A methionine flanked by two glycines lay on one strand of the site, on a target annotated as a heme utilization protein. The binder was a 117-residue nanobody, numbered here sequentially along its chain.

Target sequence: MEATMIRQAAVVLAAVGSVMAAGMAQAASFDGNWSVLLTTSKGNCDKAYRFPVLVSGGRISYAGQSGATAQGGVNPSGQVSARFARGGDTLAASGRVKGDFGMGTWQSPTRECAGSWTAEKR

Starting nanobody: QVQLQESGGGLVQAGGSLRLSCKASGISVSLLIMTWYRQAPGKERELVALILFGDYIFTVDSVKGRFTISRDNVQNTVYLEMNNLKPEDTAVYYCNAFDASTEDLYWGQGTQVTVSS

Predicted starting complex, target first:
């Protein structure tokens, strides 16, 4: 009879549950809808471009209509690291959010552009 | 420790002018990305203008041609020159700074601008 394996599986599930609960509490502090403004200071990209993102569980996703995708997130201290992609173009962004506001820098090696971003939680 | 202090707000009649100042201490404004935000009663805080490294600037359409952001590295101060003020410009104006090397954000306490019609 495999009673020992059943008990070991239950212990593993309890440990997993504890980790998930802690992660959910930390991620909720920046979750929500954010409006992001990119401004270009280097290169010939658009001078300014605004788009929405969703932060859920600390993970960033693109919430606009252009078909871009996003990877990355916001850690519990508010540090932002993200990559956006659409077609062959890529953009890397880093910075910080604090309360309902954020700021940082971005660059796109494929477009040879760079600049800053601001974000406001909506 | 980095601190930002806004000044220059007040009561002004429509069509008038104000210059807001954001004086920094604890770091040179030449090392910062500086931004002005404003918040009217019952509204969300909104971006007004920003200034990047060098003199690269961005100003939102609703104030373009009327507001000018600038930086004075000697006085360690960022300004917002506001001309042709309208009642809808009434808000608390905040300066905000981002240090790209540390990725830290700083806020000032805000200064009230009231534009009467």
């Amino acid at each position: 009879m495999e009673a020992t394996m059943i008990r070991q599986a239950a212990v593993v599930l309890a440990a997993v549950g504890s980790v998930m609960a802690a992660g959910m509490a930390q991620a909720a502090s920046f979750d929500g809808n954010w409006s992001v403004l990119l401004t270009t200071s280097k290169g010939n990209c658009d001078k300014a471009y605004r788009f929405p993102v969703l932060v859920s569980g600390g993970r960033i996703s693109y919430a606009g209509q252009s078909g871009a995708t996003a990877q990355g997130g916001v850690n519990p201290s508010g540090q932002v690291s993200a990559r956006f992609a659409r077609g062959g173009d890529t953009l890397a962004a880093s910075g910080r959010v604090k309360g309902d506001f954020g700021m940082g820098t971005w660059q796109s090696p494929t477009r040879e552009c760079a600049g800053s971003w601001t974000a406001e939680k909506r | 420790q980095v601190q930002l202090q806004e000044s220059g707000g007040g009561l002004v009649q429509a069509g008038g002018s104000l210059r807001l100042s954001c004086k920094a201490s604890g770091i040179s404004v030449s090392l910062l990305i500086m931004t002005w935000y404003r918040q009217a009663p019952g509204k969300e805080r909104e971006l007004v203008a920003l200034i990047l490294f060098g003199d690269y600037i961005f100003t939102v359409d609703s104030v373009k041609g009327r507001f000018t952001i600038s930086r004075d590295n000697v006085q360690n101060t960022v300004y917002l020159e506001m001309n042709n003020l309208k009642p809808e410009d009434t808000a608390v104006y905040y300066c905000n700074a981002f240090d790209a090397s540390t990725e830290d954000l700083y806020w000032g306490q805000g200064t009230q601008v009231t534009v009467s019609s």

That methionine, the target's Met103, met the nanobody's Ile33, Phe98 and Leu105. The nanobody's CDR2 lay over the target's Thr39, Ser41 and Ser116, while its framework residues Tyr37, Arg45 and Trp107 surrounded the target's Phe101. All structures and outcomes described here were computed, and none was measured. Each mutant was built on, and compared with, the best design so far, called the incumbent.

## Mutant 1: Y56S and I57T

In CDR2, Tyr56 had rested on the target's Thr40 and Ser41 and hydrogen-bonded to the Thr40 backbone, while Ile57 grazed the target's Lys47. Together, the substitutions helped predicted binding, and this mutant became the incumbent.

Ser56 kept only the Ser41 contact, and Thr57 had no steady partner. Elsewhere, the binder's Ile33 reached the target's Ser116, and its Leu52 reached Thr39. Smaller side chains may have let the loop settle closer, though neither substitution was tested alone.

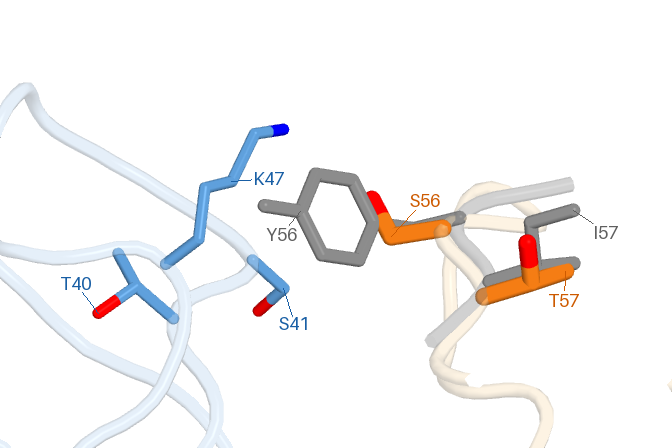
Y56S and I57T near the target's Thr40, Ser41 and Lys47, with old side chains gray, new ones orange and target residues blue. In every panel, a dashed line is a polar contact in that particular model; the text goes by what most predictions agree on, which may be fewer bonds.

## Mutant 2: D104E

Asp104, in CDR3, had formed a salt bridge with the target's Arg96. Against the target, D104E made for an essentially unchanged binder in the prediction. Glu104 formed the same bridge, suggesting that the charge mattered more than the side chain's length. The incumbent kept its aspartate.

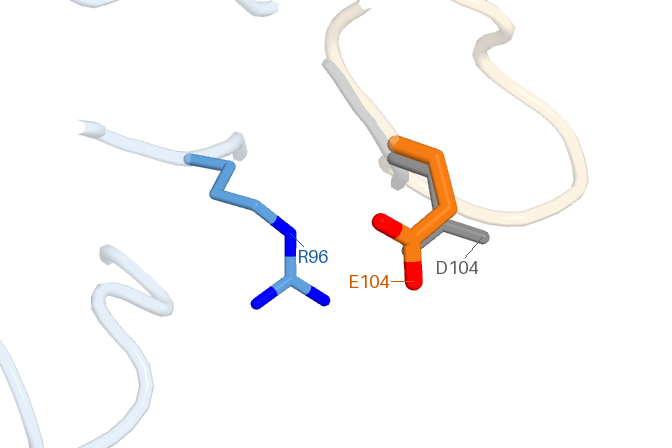
D104E beside the target's Arg96.

## Mutant 3: L52F

Leu52, in CDR2, had lain against the target's Thr39, Ser41, Gly115 and Ser116. The mutant's predicted affinity seemed about the same as the incumbent's, and leucine stayed.

Phe52 kept those contacts except Thr39. The binder's Leu50 also lost Thr39, and its Leu105 lost the target's Val97. Extra hydrophobic bulk apparently offered little to this hydroxyl-rich patch.

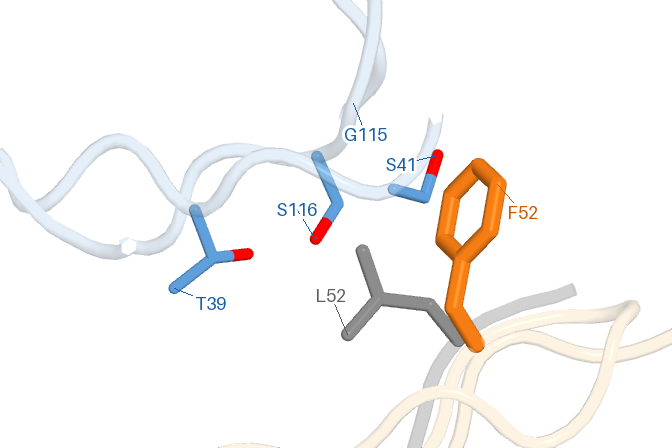
L52F with the target's Thr39, Ser41, Gly115 and Ser116.

## Mutant 4: F98Y and A100V

In CDR3, Phe98 had covered the target's Gly95, Met103 and Gly104, and Ala100 had brushed the target's Thr105. In short, the pair was predicted to weaken binding, and it was dropped.

Both new residues kept the old contacts, but the binder's Glu103 lost its hydrogen bond to the target's Ser94. Either the added hydroxyl or the branched valine could have nudged the loop.

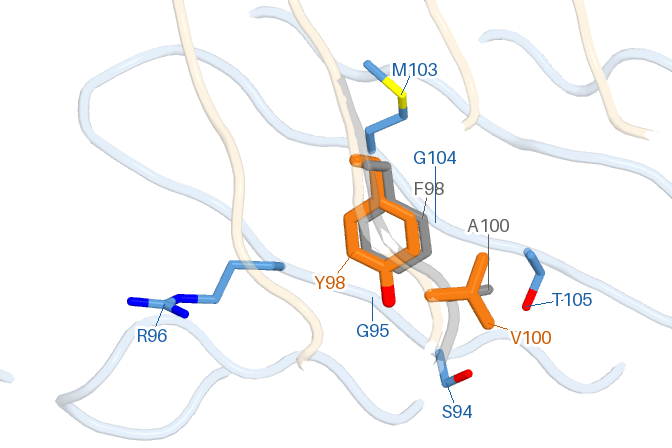
F98Y and A100V near the target's Ser94, Gly95, Arg96, Met103, Gly104 and Thr105.

## Mutant 5: L50H and L105N

Leu50, in CDR2, had touched the target's Thr39. Leu105, in CDR3, had nestled against the target's Arg96, Val97 and Met103, with a backbone hydrogen bond to Lys98. The computed verdict was a severely impaired binder.

The mutant could not be placed confidently on the target. Polar replacements probably gave up useful nonpolar packing, but the cost could not be divided between them.

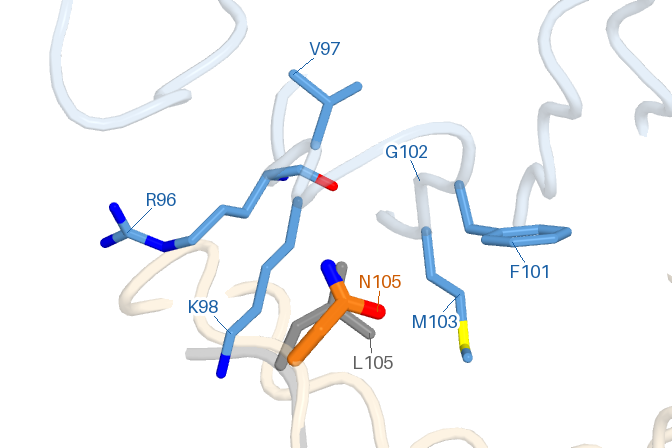
L105N, laid onto the earlier design's pose, with the target's Arg96, Val97, Lys98, Phe101, Gly102 and Met103.

## Mutant 6: F58I

Phe58, in CDR2, had leaned on the target's Leu37 and Ala48. The change badly hurt predicted binding, and no reliable pose emerged. Isoleucine is hydrophobic too, so the ring's reach and flat shape were probably what this patch required.

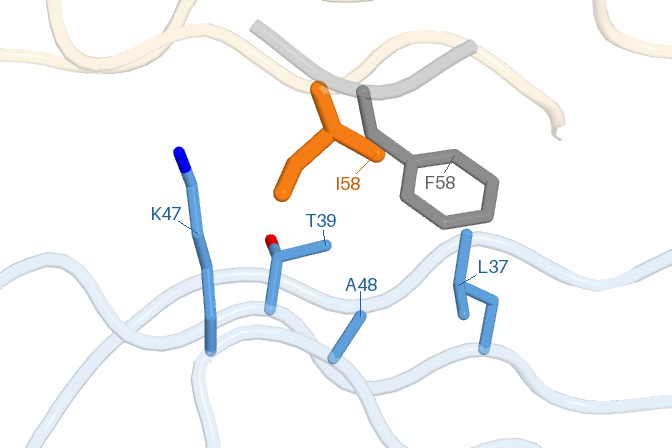
F58I near the target's Leu37, Thr39, Lys47 and Ala48.

## Mutant 7: S56N

The incumbent's Ser56 had sat against the target's Ser41. S56N made for a worse binder in the model, so serine remained. Asn56 traded that packing for a hydrogen bond to the Ser41 backbone. An exposed bond may gain little over bonding to water, but the contacts alone did not explain the decline.

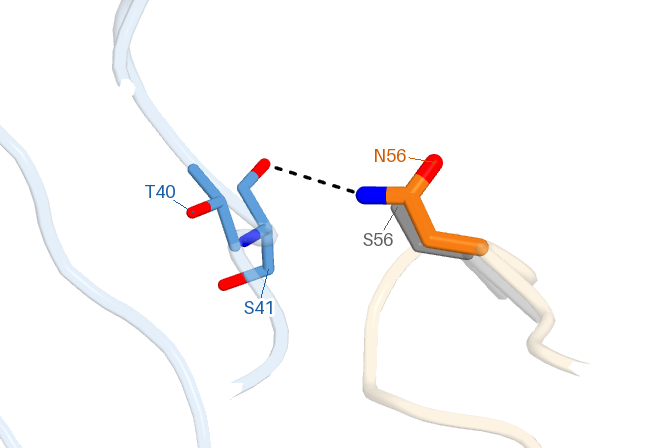
S56N beside the target's Thr40 and Ser41.

## Mutant 8: A97L

Ala97, at the base of CDR3, had made only glancing contact with the target's Met103. With leucine there, predicted affinity was far lower than the incumbent's, and the binding pose became uncertain. A larger side chain may have crowded the foot of the loop, beside the binder's Phe98.

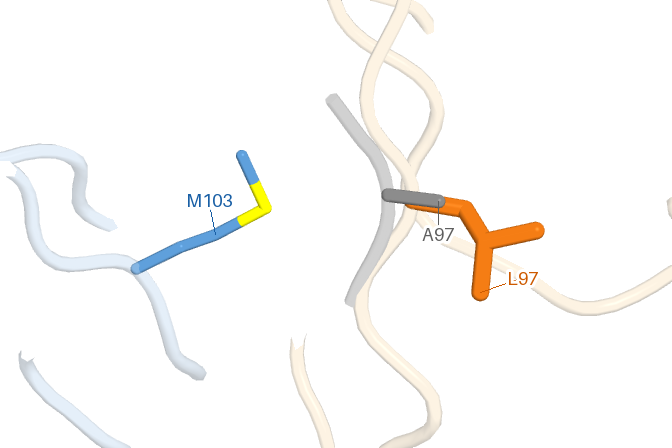
A97L near the target's Met103.

## Mutant 9: A97M

The same alanine, at the fringe of the target's Met103, became a flexible, unbranched methionine. The short version was likely much worse binding. Again the model found no dependable pose, suggesting that flexibility could not make up for the added size.

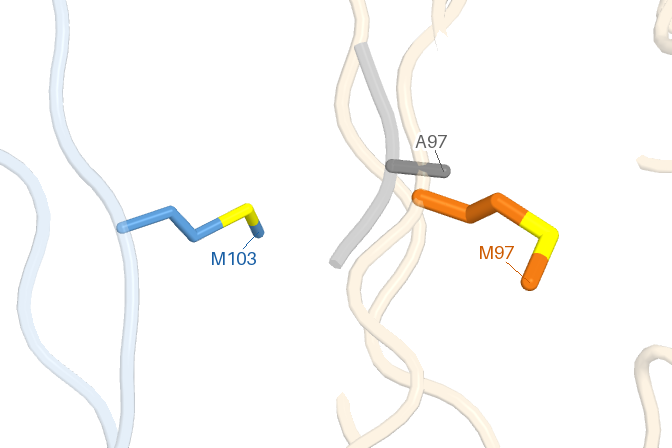
A97M near the target's Met103.

## Mutant 10: T35D and L50M

Thr35, in CDR1, had skimmed the target's Met103 and Thr118, and the binder's Leu50 had rested on Thr39. The predicted verdict was a greatly impaired binder, without a trustworthy pose. Burying a carboxylate near methionine could be costly, although L50M may have contributed as well.

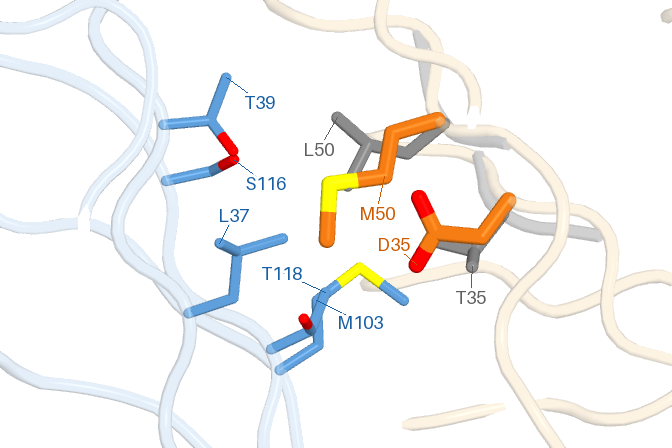
L50M and T35D, laid onto the earlier design's pose, with the target's Leu37, Thr39, Met103, Ser116 and Thr118.

## Mutant 11: L50I and A97E

The binder's Leu50 had contacted the target's Thr39, while its Ala97 lay just within reach of Met103. These changes sharply hurt predicted binding and left the complex poorly defined.

Glutamate brought both bulk and charge to a position where larger residues had already fared badly. That could have sufficed, so the effect of L50I remained unknown.

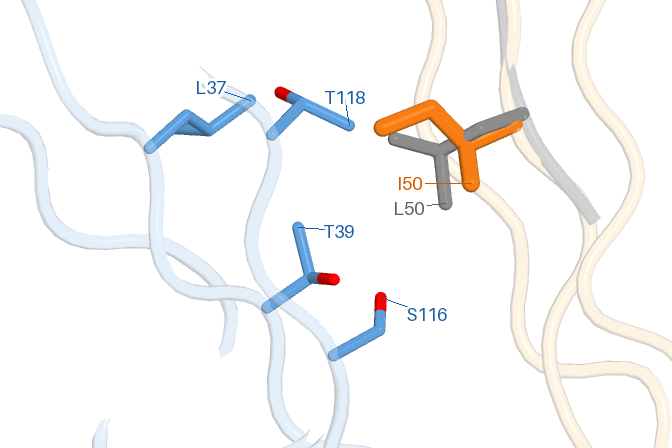
L50I near the target's Leu37, Thr39, Ser116 and Thr118.

## Mutant 12: L52Y and F98G

The binder's Leu52 had spanned the target's Thr39, Ser41, Gly115 and Ser116, and its Phe98 had lain over Gly95, Met103 and Gly104. The pair made for a far worse predicted binder, with no convincing placement.

Since a ring at position 52 had been tolerated, removing the Phe98 side chain was the likelier cause, though it was not isolated.

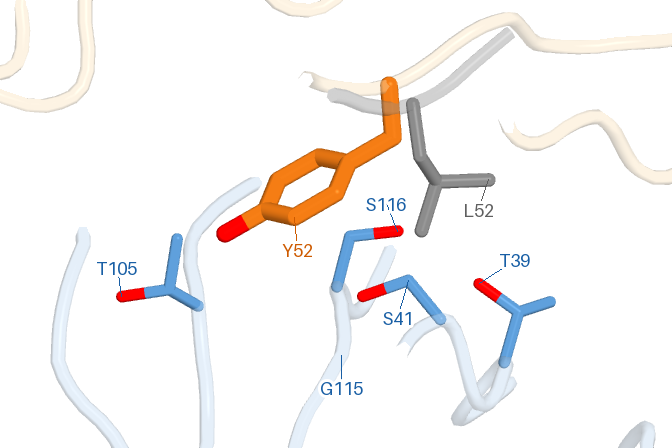
L52Y with the target's Thr39, Ser41, Thr105, Gly115 and Ser116.

## Mutant 13: F98R

Here only the binder's Phe98 changed, exchanging its ring over the target's Gly95, Met103 and Gly104 for arginine. Computed affinity fell far below the incumbent's, and the pose could not be trusted.

Glycines leave the strand backbone open to a flat ring. A flexible, charged chain probably covered it poorly and may also have been repelled by the target's nearby Arg96.

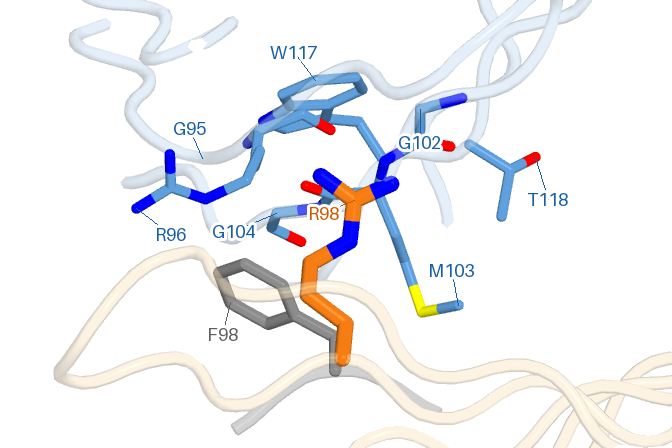
F98R, laid onto the earlier design's pose, with the target's Gly95, Arg96, Gly102, Met103, Gly104, Trp117 and Thr118.

## Mutant 14: A97I and A100T

These CDR3 alanines had only grazed the target, Ala97 at Met103 and Ala100 at Thr105. In brief, binding was predicted to be worse, and both alanines stayed.

The complex held, but Ile97 and Thr100 made the same marginal contacts, adding bulk for no evident return. The contacts did not show why this mutant suffered less than the others at position 97.

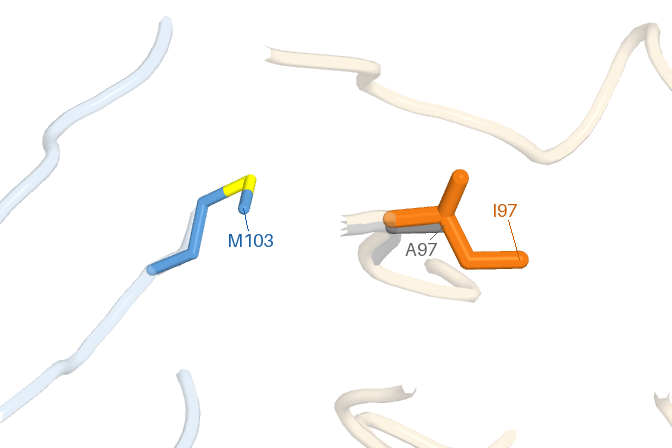
A97I near the target's Met103.

## Mutant 15: L52Q and F98S

Polar residues replaced the binder's Leu52, on the target's Thr39, Ser41, Gly115 and Ser116, and its Phe98, on Gly95, Met103 and Gly104. The modelled verdict was a heavily impaired binder that could not be positioned reliably.

Every mutant without a ring at position 98 had fared this way, so the result said little about glutamine at 52.

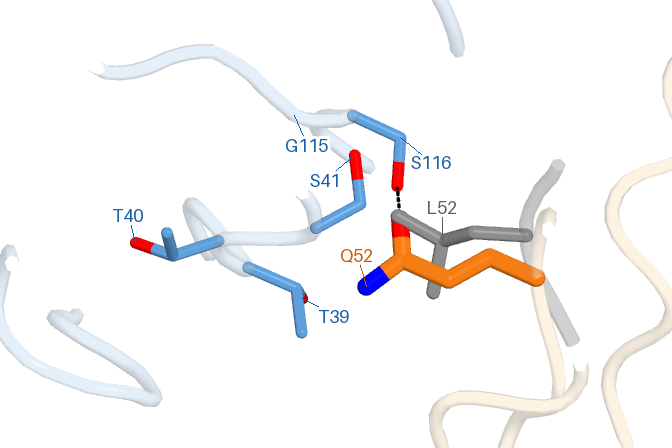
L52Q with the target's Thr39, Thr40, Ser41, Gly115 and Ser116.

## Mutant 16: L52E

The binder's Leu52, lying on the target's Thr39, Ser41, Gly115 and Ser116, was changed alone to glutamate. The change helped predicted binding, and this mutant became the incumbent.

Glu52 hydrogen-bonded to the target's Ser41 and to both the side chain and backbone of Ser116, while still packing on Gly115 and Ser116. The binder's Leu50 shifted from Thr39 to Ser116, and its Trp107 reached the target's Lys98. The carboxylate probably satisfied donors that leucine and phenylalanine could only cover.

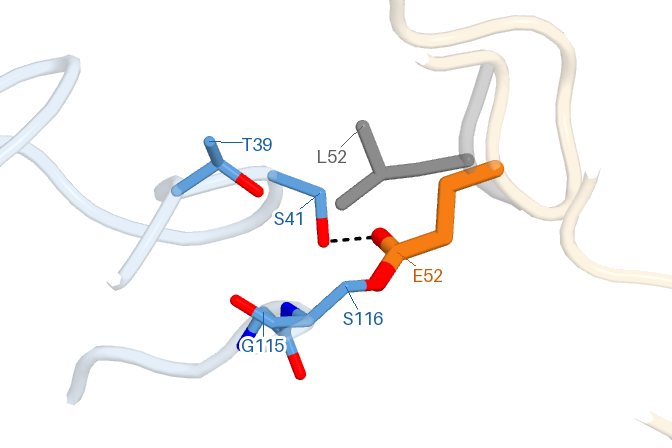
L52E with the target's Thr39, Ser41, Gly115 and Ser116.

## Mutant 17: A100P and L105F

In the new incumbent's CDR3, Ala100 had lightly touched the target's Thr105, and Leu105 had packed only on Met103. The pair made for a better predicted binder and was carried forward.

Phe105 spread across the target's Arg96, Val97, Lys98, Phe101, Gly102 and Met103, with a backbone hydrogen bond to Lys98, while Pro100 had no steady contact. The binder's Tyr37 gained Met103 as its Ile33 and Thr35 lost it. Its Leu50 left Ser116, and its Glu52 added packing on Ser41 and a hydrogen bond to Thr39. The ring may have filled the surface better, and proline may have stiffened the loop, but neither was tested alone.

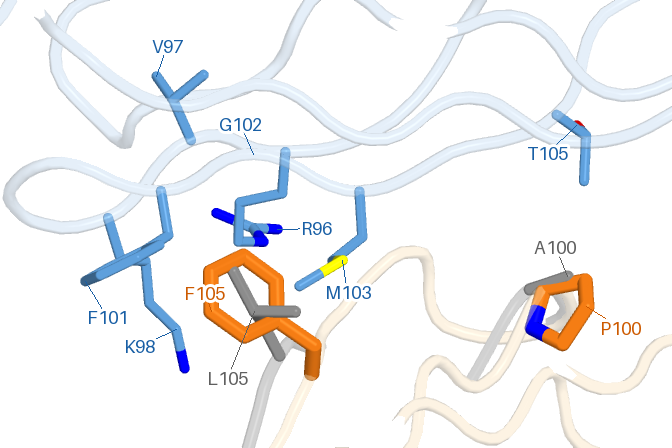
L105F and A100P near the target's Arg96, Val97, Lys98, Phe101, Gly102, Met103 and Thr105.

## The final design and the site

The best design overall carried Y56S, I57T, L52E, A100P and L105F. It was predicted to bind far better than the starting nanobody, with a confidently modelled interface.

Final sequence: QVQLQESGGGLVQAGGSLRLSCKASGISVSLLIMTWYRQAPGKERELVALIEFGDSTFTVDSVKGRFTISRDNVQNTVYLEMNNLKPEDTAVYYCNAFDPSTEDFYWGQGTQVTVSS

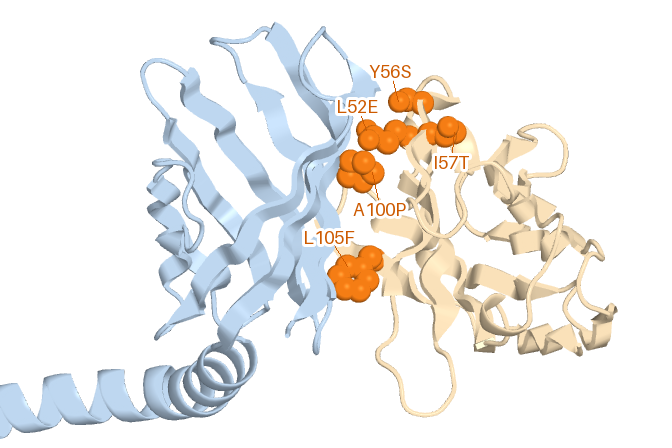
The whole final complex, with the target pale blue, the binder pale orange and side chains that differ from the start as orange spheres.

The predictions favored flat aromatic side chains on the nonpolar patches: the binder's Phe98 over the target's Gly95, Met103 and Gly104, and its Phe58 on Leu37 and Ala48. The binder's Phe105, which arrived with Pro100, suited the stretch from the target's Arg96 to Met103. Framework residues Tyr37, Arg45 and Trp107 held the target's Phe101 and were never varied.

On the polar patches, the predictions favored the binder's Glu52 among the hydroxyls of the target's Thr39, Ser41 and Ser116, and a small serine at binder position 56. Either acid served at binder position 104, opposite the target's Arg96.

They argued against enlarging the binder's Ala97 or removing its rings at 58 and 98. Replacing its Thr35 or Leu50, or making position 105 polar, also looked unfavorable, though that evidence came only from paired substitutions.